# Reading a minibinder's interface, swap by swap

The target is a helix-turn-helix protein from Leucobacter, possibly just one domain of it: MLLVRQEIGDVLRDFRLQKGRTLRQVAGDASVALGYLSEVERGQKEASSEILAAVADALDTPLSVILGEVSERLAIVEGLSLPMPSRVPDTVPVELVSGYGSELVTR

The starting design is a 66-residue minibinder: SNHDREEYREELKRRLKWLKAIYRRAKKRLKKYIEKGMSEESIERIRRQIEIVEEQMEEVREKLAQ

Here is the predicted structure of the unmutated complex.
């Protein structure tokens, strides 16, 4: 949830800046408080789907395009966050006990 | 055991396939960001992510060569 909120905010800010709009202009067009939209862009507030739709409309951008960009950014982050596969030694069943986890035998 | 080694190698191959997909997505997004004039911060972020993917792919390839 926190990660999604930050990505949504970043995407909204990028599209706003790309279109040369101020935070005040977009907040006004979307009928949301300026401070609220500012917090949404910074990832400090989670916007409802209704607010996201209103902001998308204010940006003359389909909500699906905004969410698609969020999805693509998340896919990259999620892919890079996976731990690197590691090999489990096969000769020490007790390695699952904390006191014996350092015994790694060659393959 | 040979069974465990084969499982580890198959996991590495799956990871490399996944990393290649992420790499293609990231490169496509970088091109799109430049074409659409996205912020410098977003372009630099995706460039850094591409570097991380390249490093992870290299690590997986090195492990597969062992």
């Amino acid at each position: 949830m926190l990660l999604v909120r930050q990505e949504i905010g970043d995407v909204l800010r990028d599209f706003r800046l790309q279109k040369g709009r101020t935070l005040r202009q977009v907040a006004g067009d979307a009928s949301v408080a300026l401070g609220y939209l500012s917090e949404v862009e910074r990832g400090q507030k989670e916007a409802s789907s209704e607010i996201l739709a209103a902001v998308a409309d204010a940006l003359d951008t389909p909500l699906s395009v905004i969410l698609g960009e969020v999805s693509e950014r998340l896919a990259i982050v999620e892919g890079l966050s996976l731990p690197m596969p590691s090999r489990v030694p096969d000769t020490v069943p007790v390695e699952l006990v904390s006191g014996y986890g350092s015994e790694l035998v060659t393959r | 055991s040979n069974h465990d080694r084969e499982e580890y190698r198959e996991e590495l191959k799956r990871r490399l396939k996944w990393l290649k997909a992420i790499y293609r997505r990231a490169k496509k997004r970088l091109k799109k960001y430049i074409e659409k004039g996205m912020s410098e911060e977003s372009i630099e972020r995706i460039r850094r992510q591409i570097e991380i993917v390249e490093e992870q792919m290299e690590e997986v390839r090195e492990k597969l060569a062992q």

Its two helices, joined by a loop, lie along the target's helix from Glu69 to Leu80 and the loop that follows. The first reaches from the target's Arg87 and Pro85 to its Glu72 and Glu69, while the second covers its Ile76, Leu80 and Met84. Near the turn, two binder serines hydrogen-bond to the target's Asp14.

All structures and binding effects here come from computation rather than measurement. Every swap is made in the binder, on the running best, which is initially the starting design.

## 1. Are tyrosine in place of Glu11 and isoleucine in place of Arg15 deleterious to binding?

Yes, they are predicted to be severely so. Both original residues rest against the target's Pro85, and Arg15 also hydrogen-bonds to its Pro83 backbone. Isoleucine cannot supply that bond, which may be one reason the mutant finds no reliable placement.

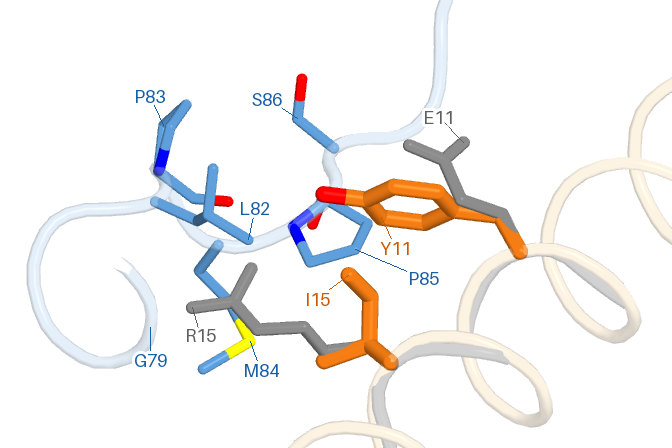
Tyrosine for Glu11 and isoleucine for Arg15, overlaid on the earlier pose, with old side chains gray, new ones orange and the target's Leu82 to Ser86 blue. Each close-up shows one of several predicted models, with close polar atoms joined by dashes; some don't hold up in repeat predictions, and the text doesn't count them.

## 2. Is the mutant with histidine in place of Arg5 and aspartate in place of Ser42 a stronger binder?

No, it is predicted to be far weaker, and its position is uncertain. Arg5 lies against the target's Arg87, while Ser42 hydrogen-bonds to its Asp14. Aspartate would set one negative charge against another, a plausible cause.

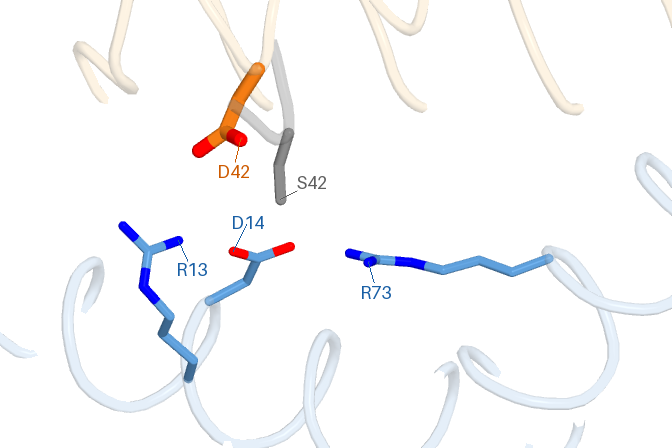
Aspartate for Ser42, with the target's Arg13, Asp14 and Arg73.

## 3. Do lysine in place of Arg15 and threonine in place of Ile22 do anything to binding?

Yes, they strengthen predicted binding, and this mutant becomes the running best. Lys15 stays against the target's Pro85, but the backbone hydrogen bond moves from Pro83 to Leu82. Thr22 still touches the target's Ile76 and Gly79, and the binder's Arg25 and Ala26 now reach Ile76 too. The smaller threonine may let the helices nestle closer, though either swap could be responsible.

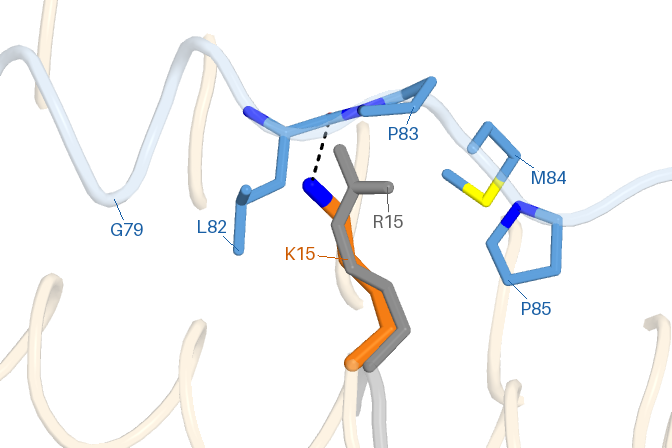
Lysine for Arg15, with the target's Leu82 to Pro85.

## 4. With proline in place of both Glu11 and Leu19, would binding suffer?

Yes, predicted binding would suffer badly, leaving no dependable pose. Glu11 meets the target's Pro85, and Leu19 only grazes its Gly79. Proline lacks the backbone hydrogen a helix needs, so two of them probably distort the first helix.

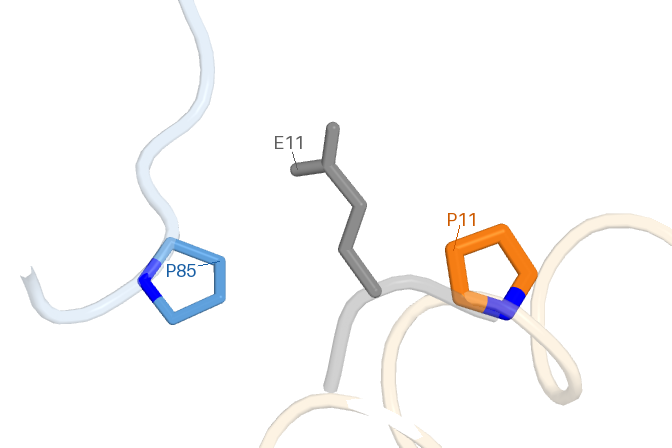
Proline for Glu11, overlaid on the earlier pose beside the target's Pro85.

## 5. Are tyrosine in place of Lys36 and glutamine in place of Ile46 deleterious to binding?

Yes, highly deleterious in the prediction, and the mutant cannot be placed with confidence. Lys36 merely brushes the target's Gln18, and Ile46 its Ile76. Such faint contacts do not explain the loss.

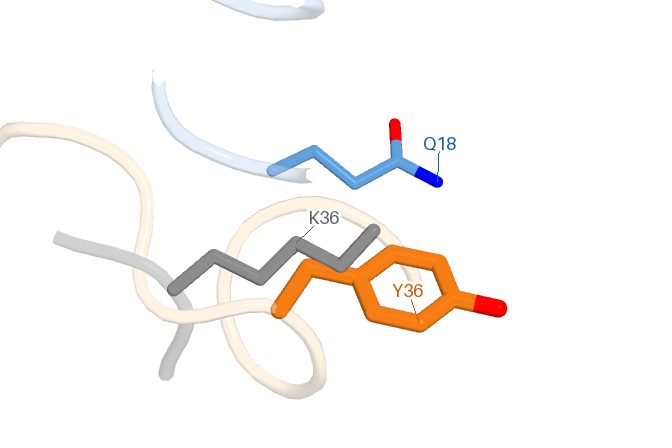
Tyrosine for Lys36, with the target's Gln18.

## 6. Is the mutant with histidine in place of Ser42 and methionine in place of Glu59 a stronger binder?

No, it is expected to be much weaker, with no clear docking position. Glu59 leans on the target's Met84, and Ser42 bonds to its Asp14. Histidine's ring may be too bulky where a small hydroxyl fits, just as aspartate may have been too acidic.

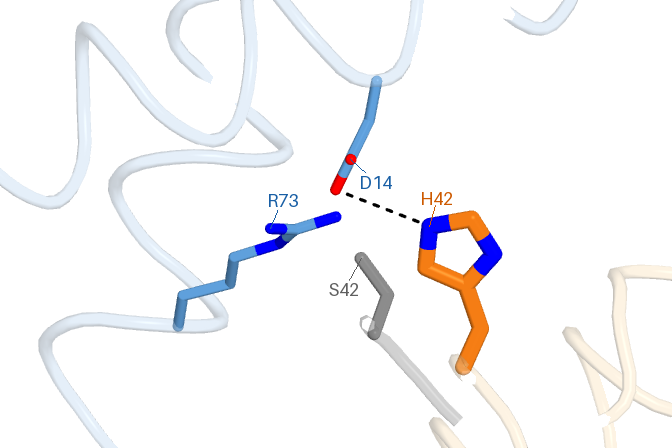
Histidine for Ser42, with the target's Asp14 and Arg73.

## 7. Do histidine in place of Tyr8 and isoleucine in place of Arg29 do anything to binding?

Yes, they greatly weaken modelled binding. His8 keeps the target's Pro85 and Ser86 but loses its Arg87. Ile29 still lies against the target's Glu72 and Ile76, yet cannot form arginine's salt bridge with Glu69. The binder's Lys32 picks up that bridge, apparently without making good the loss.

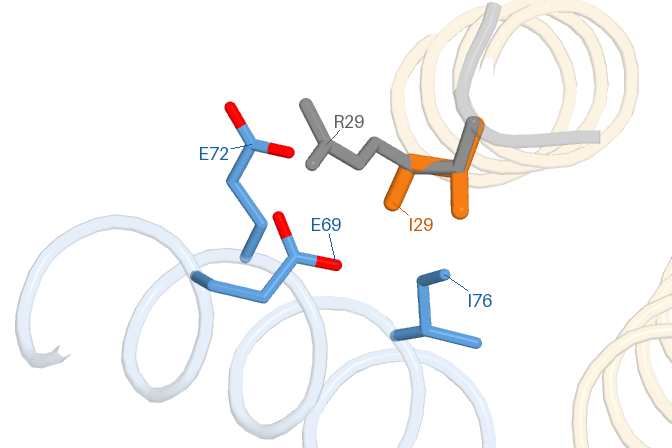
Isoleucine for Arg29, with the target's Glu69, Glu72 and Ile76.

## 8. With leucine in place of Arg29 and lysine in place of Arg45, would binding suffer?

Yes, it is predicted to suffer heavily, and no trustworthy pose emerges. Arg29 pairs with the target's Glu69, and Arg45 with its Glu7. Leucine removes one charge and lysine shortens the other's reach, so both salt bridges may be at risk.

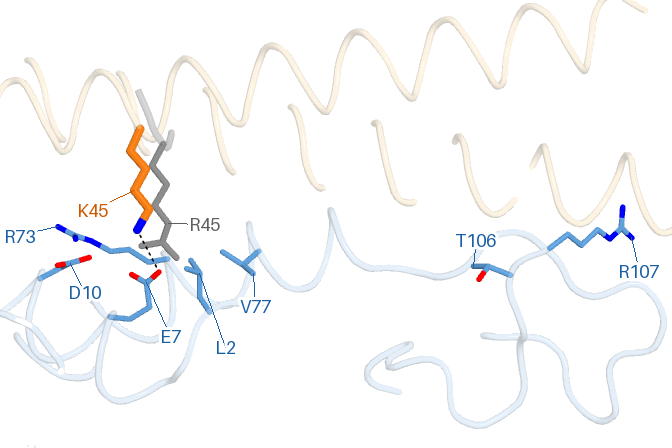
Lysine for Arg45, with the target's Glu7, Asp10, Arg73 and Val77.

## 9. Is lysine in place of both Arg29 and Glu59 deleterious to binding?

No, it is about neutral in the prediction, and the running best stands. Lys29 bridges to the target's Glu69 and Glu72, although the binder's Arg25 loses its own bridge to Glu72. Lys59 hardly reaches the target's Met84. Positive charge at position 29 seems to matter more than arginine itself.

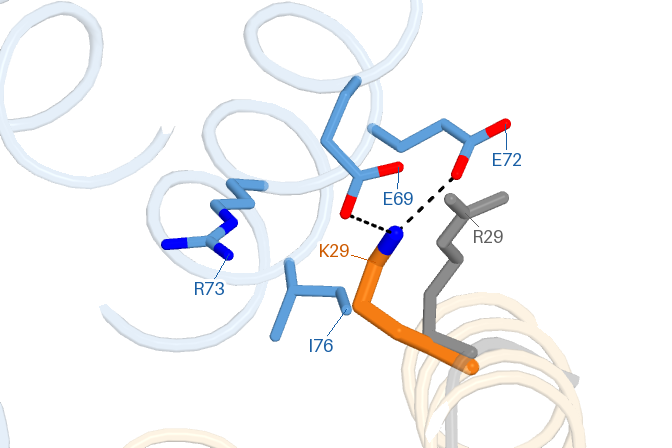
Lysine for Arg29, with the target's Glu69, Glu72, Arg73 and Ile76.

## 10. Is the mutant with arginine in place of Lys32 and aspartate in place of Ser39 a stronger binder?

No, its computed binding is far weaker and its placement unresolved. Lys32 has no lasting target contact, but Ser39 hydrogen-bonds to the target's Asp14. Repulsion between two aspartates is the likelier culprit.

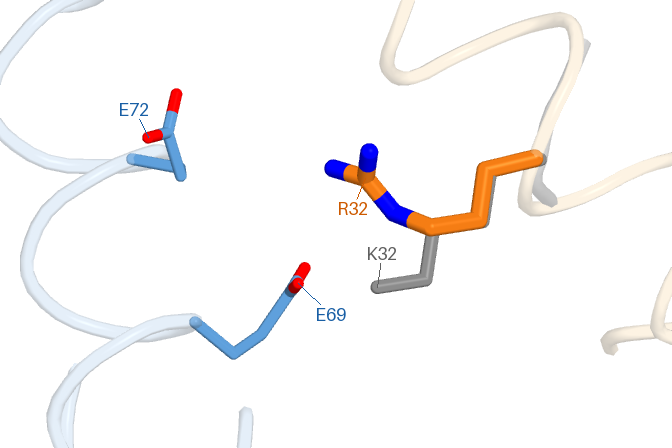
Arginine for Lys32, overlaid on the earlier pose near the target's Glu69 and Glu72.

## 11. Do isoleucine in place of Tyr8 and methionine in place of Lys15 do anything to binding?

Yes, they weaken predicted binding. Met15 spreads along the target's Leu82 to Pro85 but gives up the hydrogen bond to Leu82's backbone. Ile8 touches the target's Val88 instead of its Pro85, Ser86 and Arg87. The added packing at position 15 seems not to repay these losses.

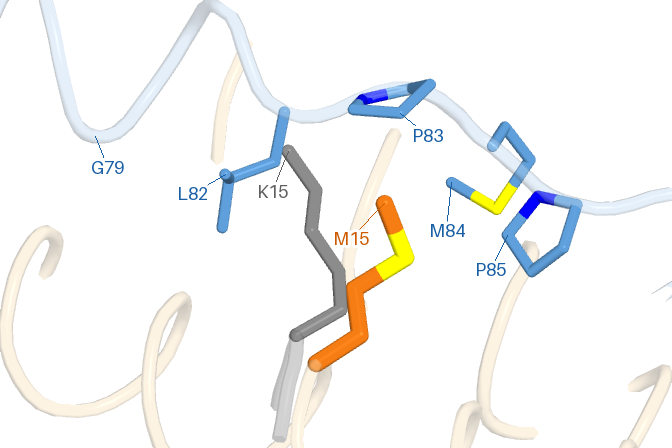
Methionine for Lys15, with the target's Leu82 to Pro85.

## 12. With methionine in place of Lys15 and alanine in place of Gln49, would binding suffer?

Yes, a large drop is predicted, with no convincing pose. Methionine again cannot make lysine's hydrogen bond. Alanine is probably too short to cover the target's Ile76 and Leu80 as Gln49 does, which could compound the problem.

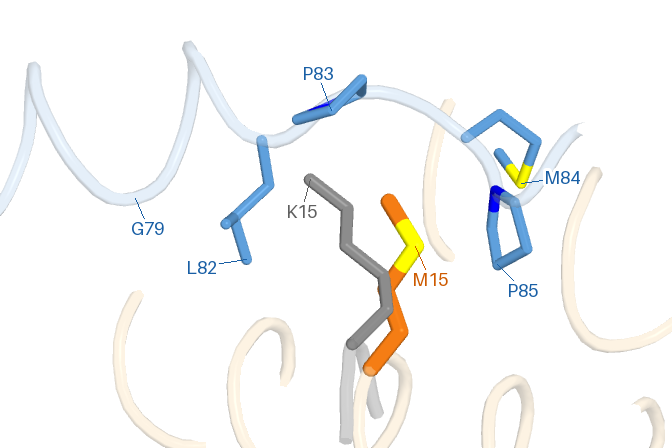
Methionine for Lys15, with the target's Gly79 and Leu82 to Pro85.

## 13. Are tyrosine in place of Lys15 and threonine in place of Met38 deleterious to binding?

No, they are predicted to be advantageous, and both enter the running best. Tyr15 lies along the target's Leu82 to Pro85, as methionine did, while also hydrogen-bonding to Leu82's backbone, as lysine did. A ring tipped with a hydroxyl can do both jobs. Thr38 stays against the target's Asp14 and trades contact with its Phe15 for a hydrogen bond to its Gln18. Either swap may contribute.

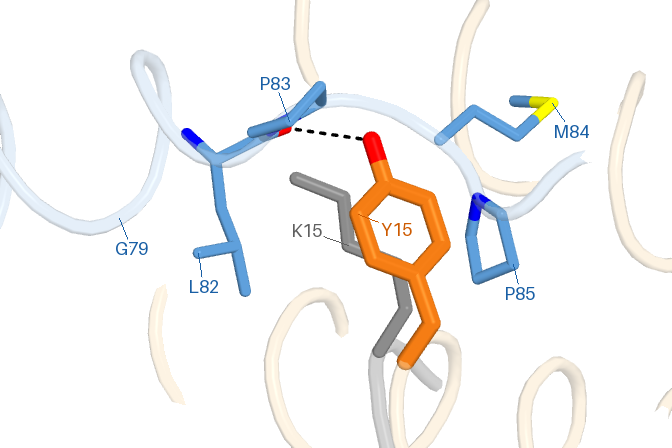
Tyrosine for Lys15, with the target's Leu82 to Pro85.

## 14. Is the mutant with methionine in place of Thr38 and threonine in place of Ile46 a stronger binder?

No, it is expected to bind about as well, so the running best is unchanged. Met38 touches the target's Asp14, Phe15 and Gln18 without a hydrogen bond, and Thr46 lets go of its Ile76. This hints that Tyr15 drove the previous gain, though the swap at position 46 clouds the comparison.

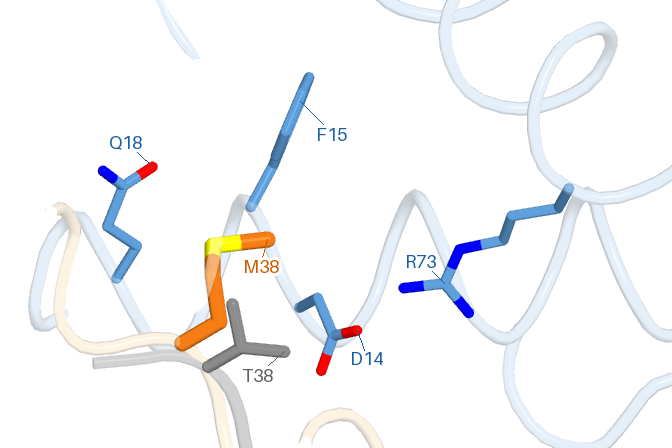
Methionine for Thr38, with the target's Asp14, Phe15 and Gln18.

## 15. On this running best, do leucine in place of Arg29 and lysine in place of Arg45 do anything to binding?

Yes, they sharply weaken predicted binding again. The binder shifts, leaving Leu29 against the target's Arg73 and Ile76, and Lys45 against its Val77. Their salt bridges to the target's Glu69, Glu72 and Glu7 are gone, suggesting that these helped hold the binder in register.

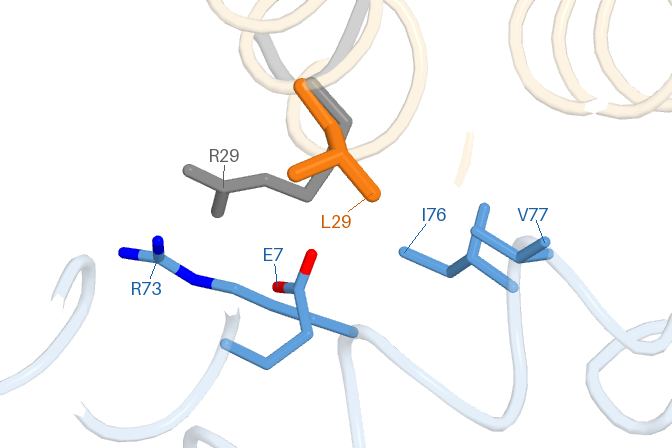
Leucine for Arg29, with the old binder overlaid on the new pose near the target's Arg73 and Ile76.

## 16. With aspartate in place of Tyr8 and serine in place of Ile46, would binding suffer?

Yes, modelled binding would suffer greatly. The binder sits differently, and neither new residue holds a target contact. Threonine at position 46 also lost the target's Ile76 at little apparent cost, so suspicion falls mainly on removing Tyr8's ring from the target's Pro85 to Arg87.

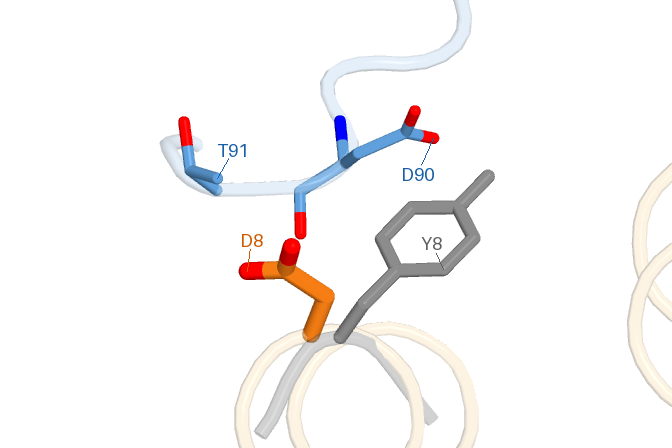
Aspartate for Tyr8, with the old binder overlaid on the new pose near the target's Asp90 and Thr91.

## 17. Are glutamine in place of Glu11 and isoleucine in place of Val53 deleterious to binding?

Yes, they are predicted to be very deleterious. Gln11 keeps the target's Pro85 and adds its Val92, while Ile53 still meets its Leu80. The contacts offer no explanation, though the lost charge or added bulk might matter.

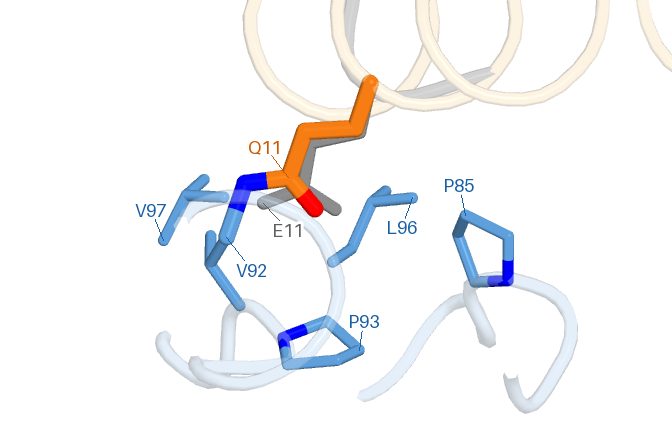
Glutamine for Glu11, with the old binder overlaid on the new pose near the target's Pro85 and Val92.

## 18. Is the mutant with lysine in place of Glu51 and alanine in place of Val53 a stronger binder?

Yes, it is predicted to be stronger and becomes the running best. Position 51 has no steady target contact before or after, and Ala53 only skims the target's Leu80, where valine sat against it. No new contact accounts for the gain. Extra room beside Leu80 might help, as might more positive charge toward an acidic target.

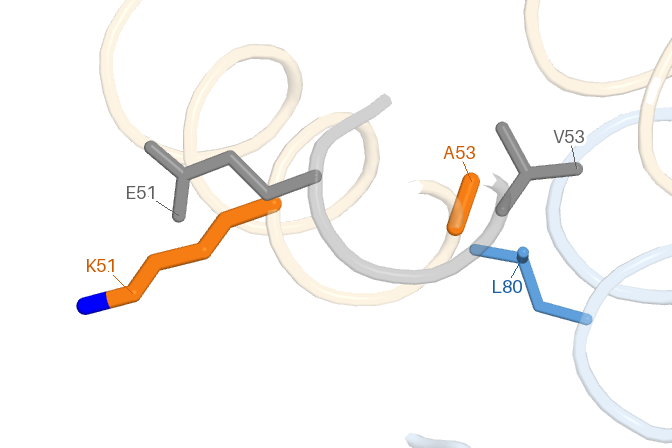
Alanine for Val53 and lysine for Glu51, with the target's Leu80.

## 19. Do alanine in place of Glu11 and arginine in place of Tyr23 do anything to binding?

Yes, they weaken computed binding a great deal. Ala11 still touches the target's Pro85, and neither residue at position 23 holds a target contact. The interface does not reveal the cause, which could lie in the binder's own fold.

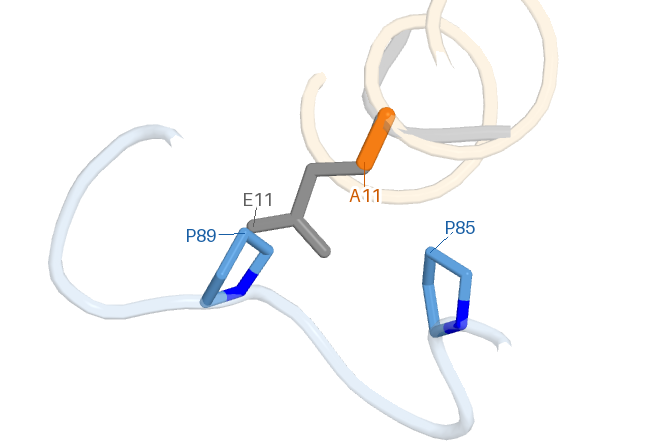
Alanine for Glu11, with the old binder overlaid on the new pose near the target's Pro85 and Pro89.

## What does this target want from a binder?

The overall best design is mutant 18: SNHDREEYREELKRYLKWLKATYRRAKKRLKKYIEKGTSEESIERIRRQIKIAEEQMEEVREKLAQ

It differs from the start at Tyr15, Thr22, Thr38, Lys51 and Ala53, and is predicted to bind far better, with a confidently modelled interface.

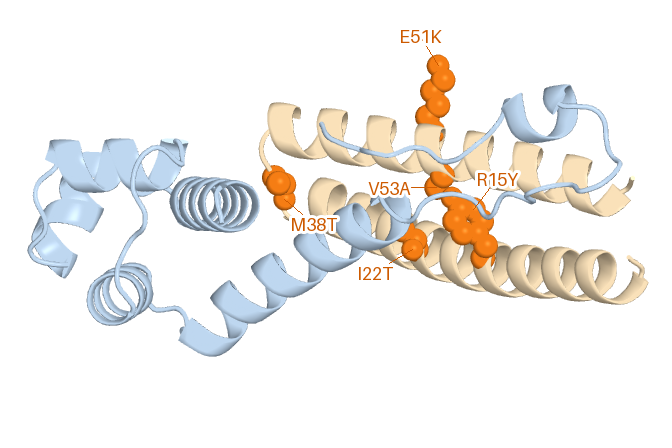
The final complex, with the target pale blue, the binder pale orange and side chains that differ from the start as orange spheres.

Since the swaps came in pairs, lessons about single positions are inferences. Along the target's loop from Leu82 to Arg87, the predictions favor tyrosines at binder positions 8 and 15, the latter both packing and hydrogen-bonding to the backbone. Over the target's Ile76 and Leu80, they favor the cover given by the binder's Thr22, Ala26, Gln49 and Ile52, with a small residue at position 53.

The target's Glu69 and Glu72 appear to call for arginine or lysine at binder position 29, alongside Arg25, and its Glu7 for arginine at position 45. Its Asp14 seems to suit small hydroxyls at binder positions 39 and 42.

The predictions disfavor acids or bulk facing the target's Asp14, prolines in the first helix, an uncharged residue at position 29 and side chains at position 15 that cannot hydrogen-bond. They also favor keeping the binder's Glu11, since every mutant that replaced it fared far worse, even when its contact survived.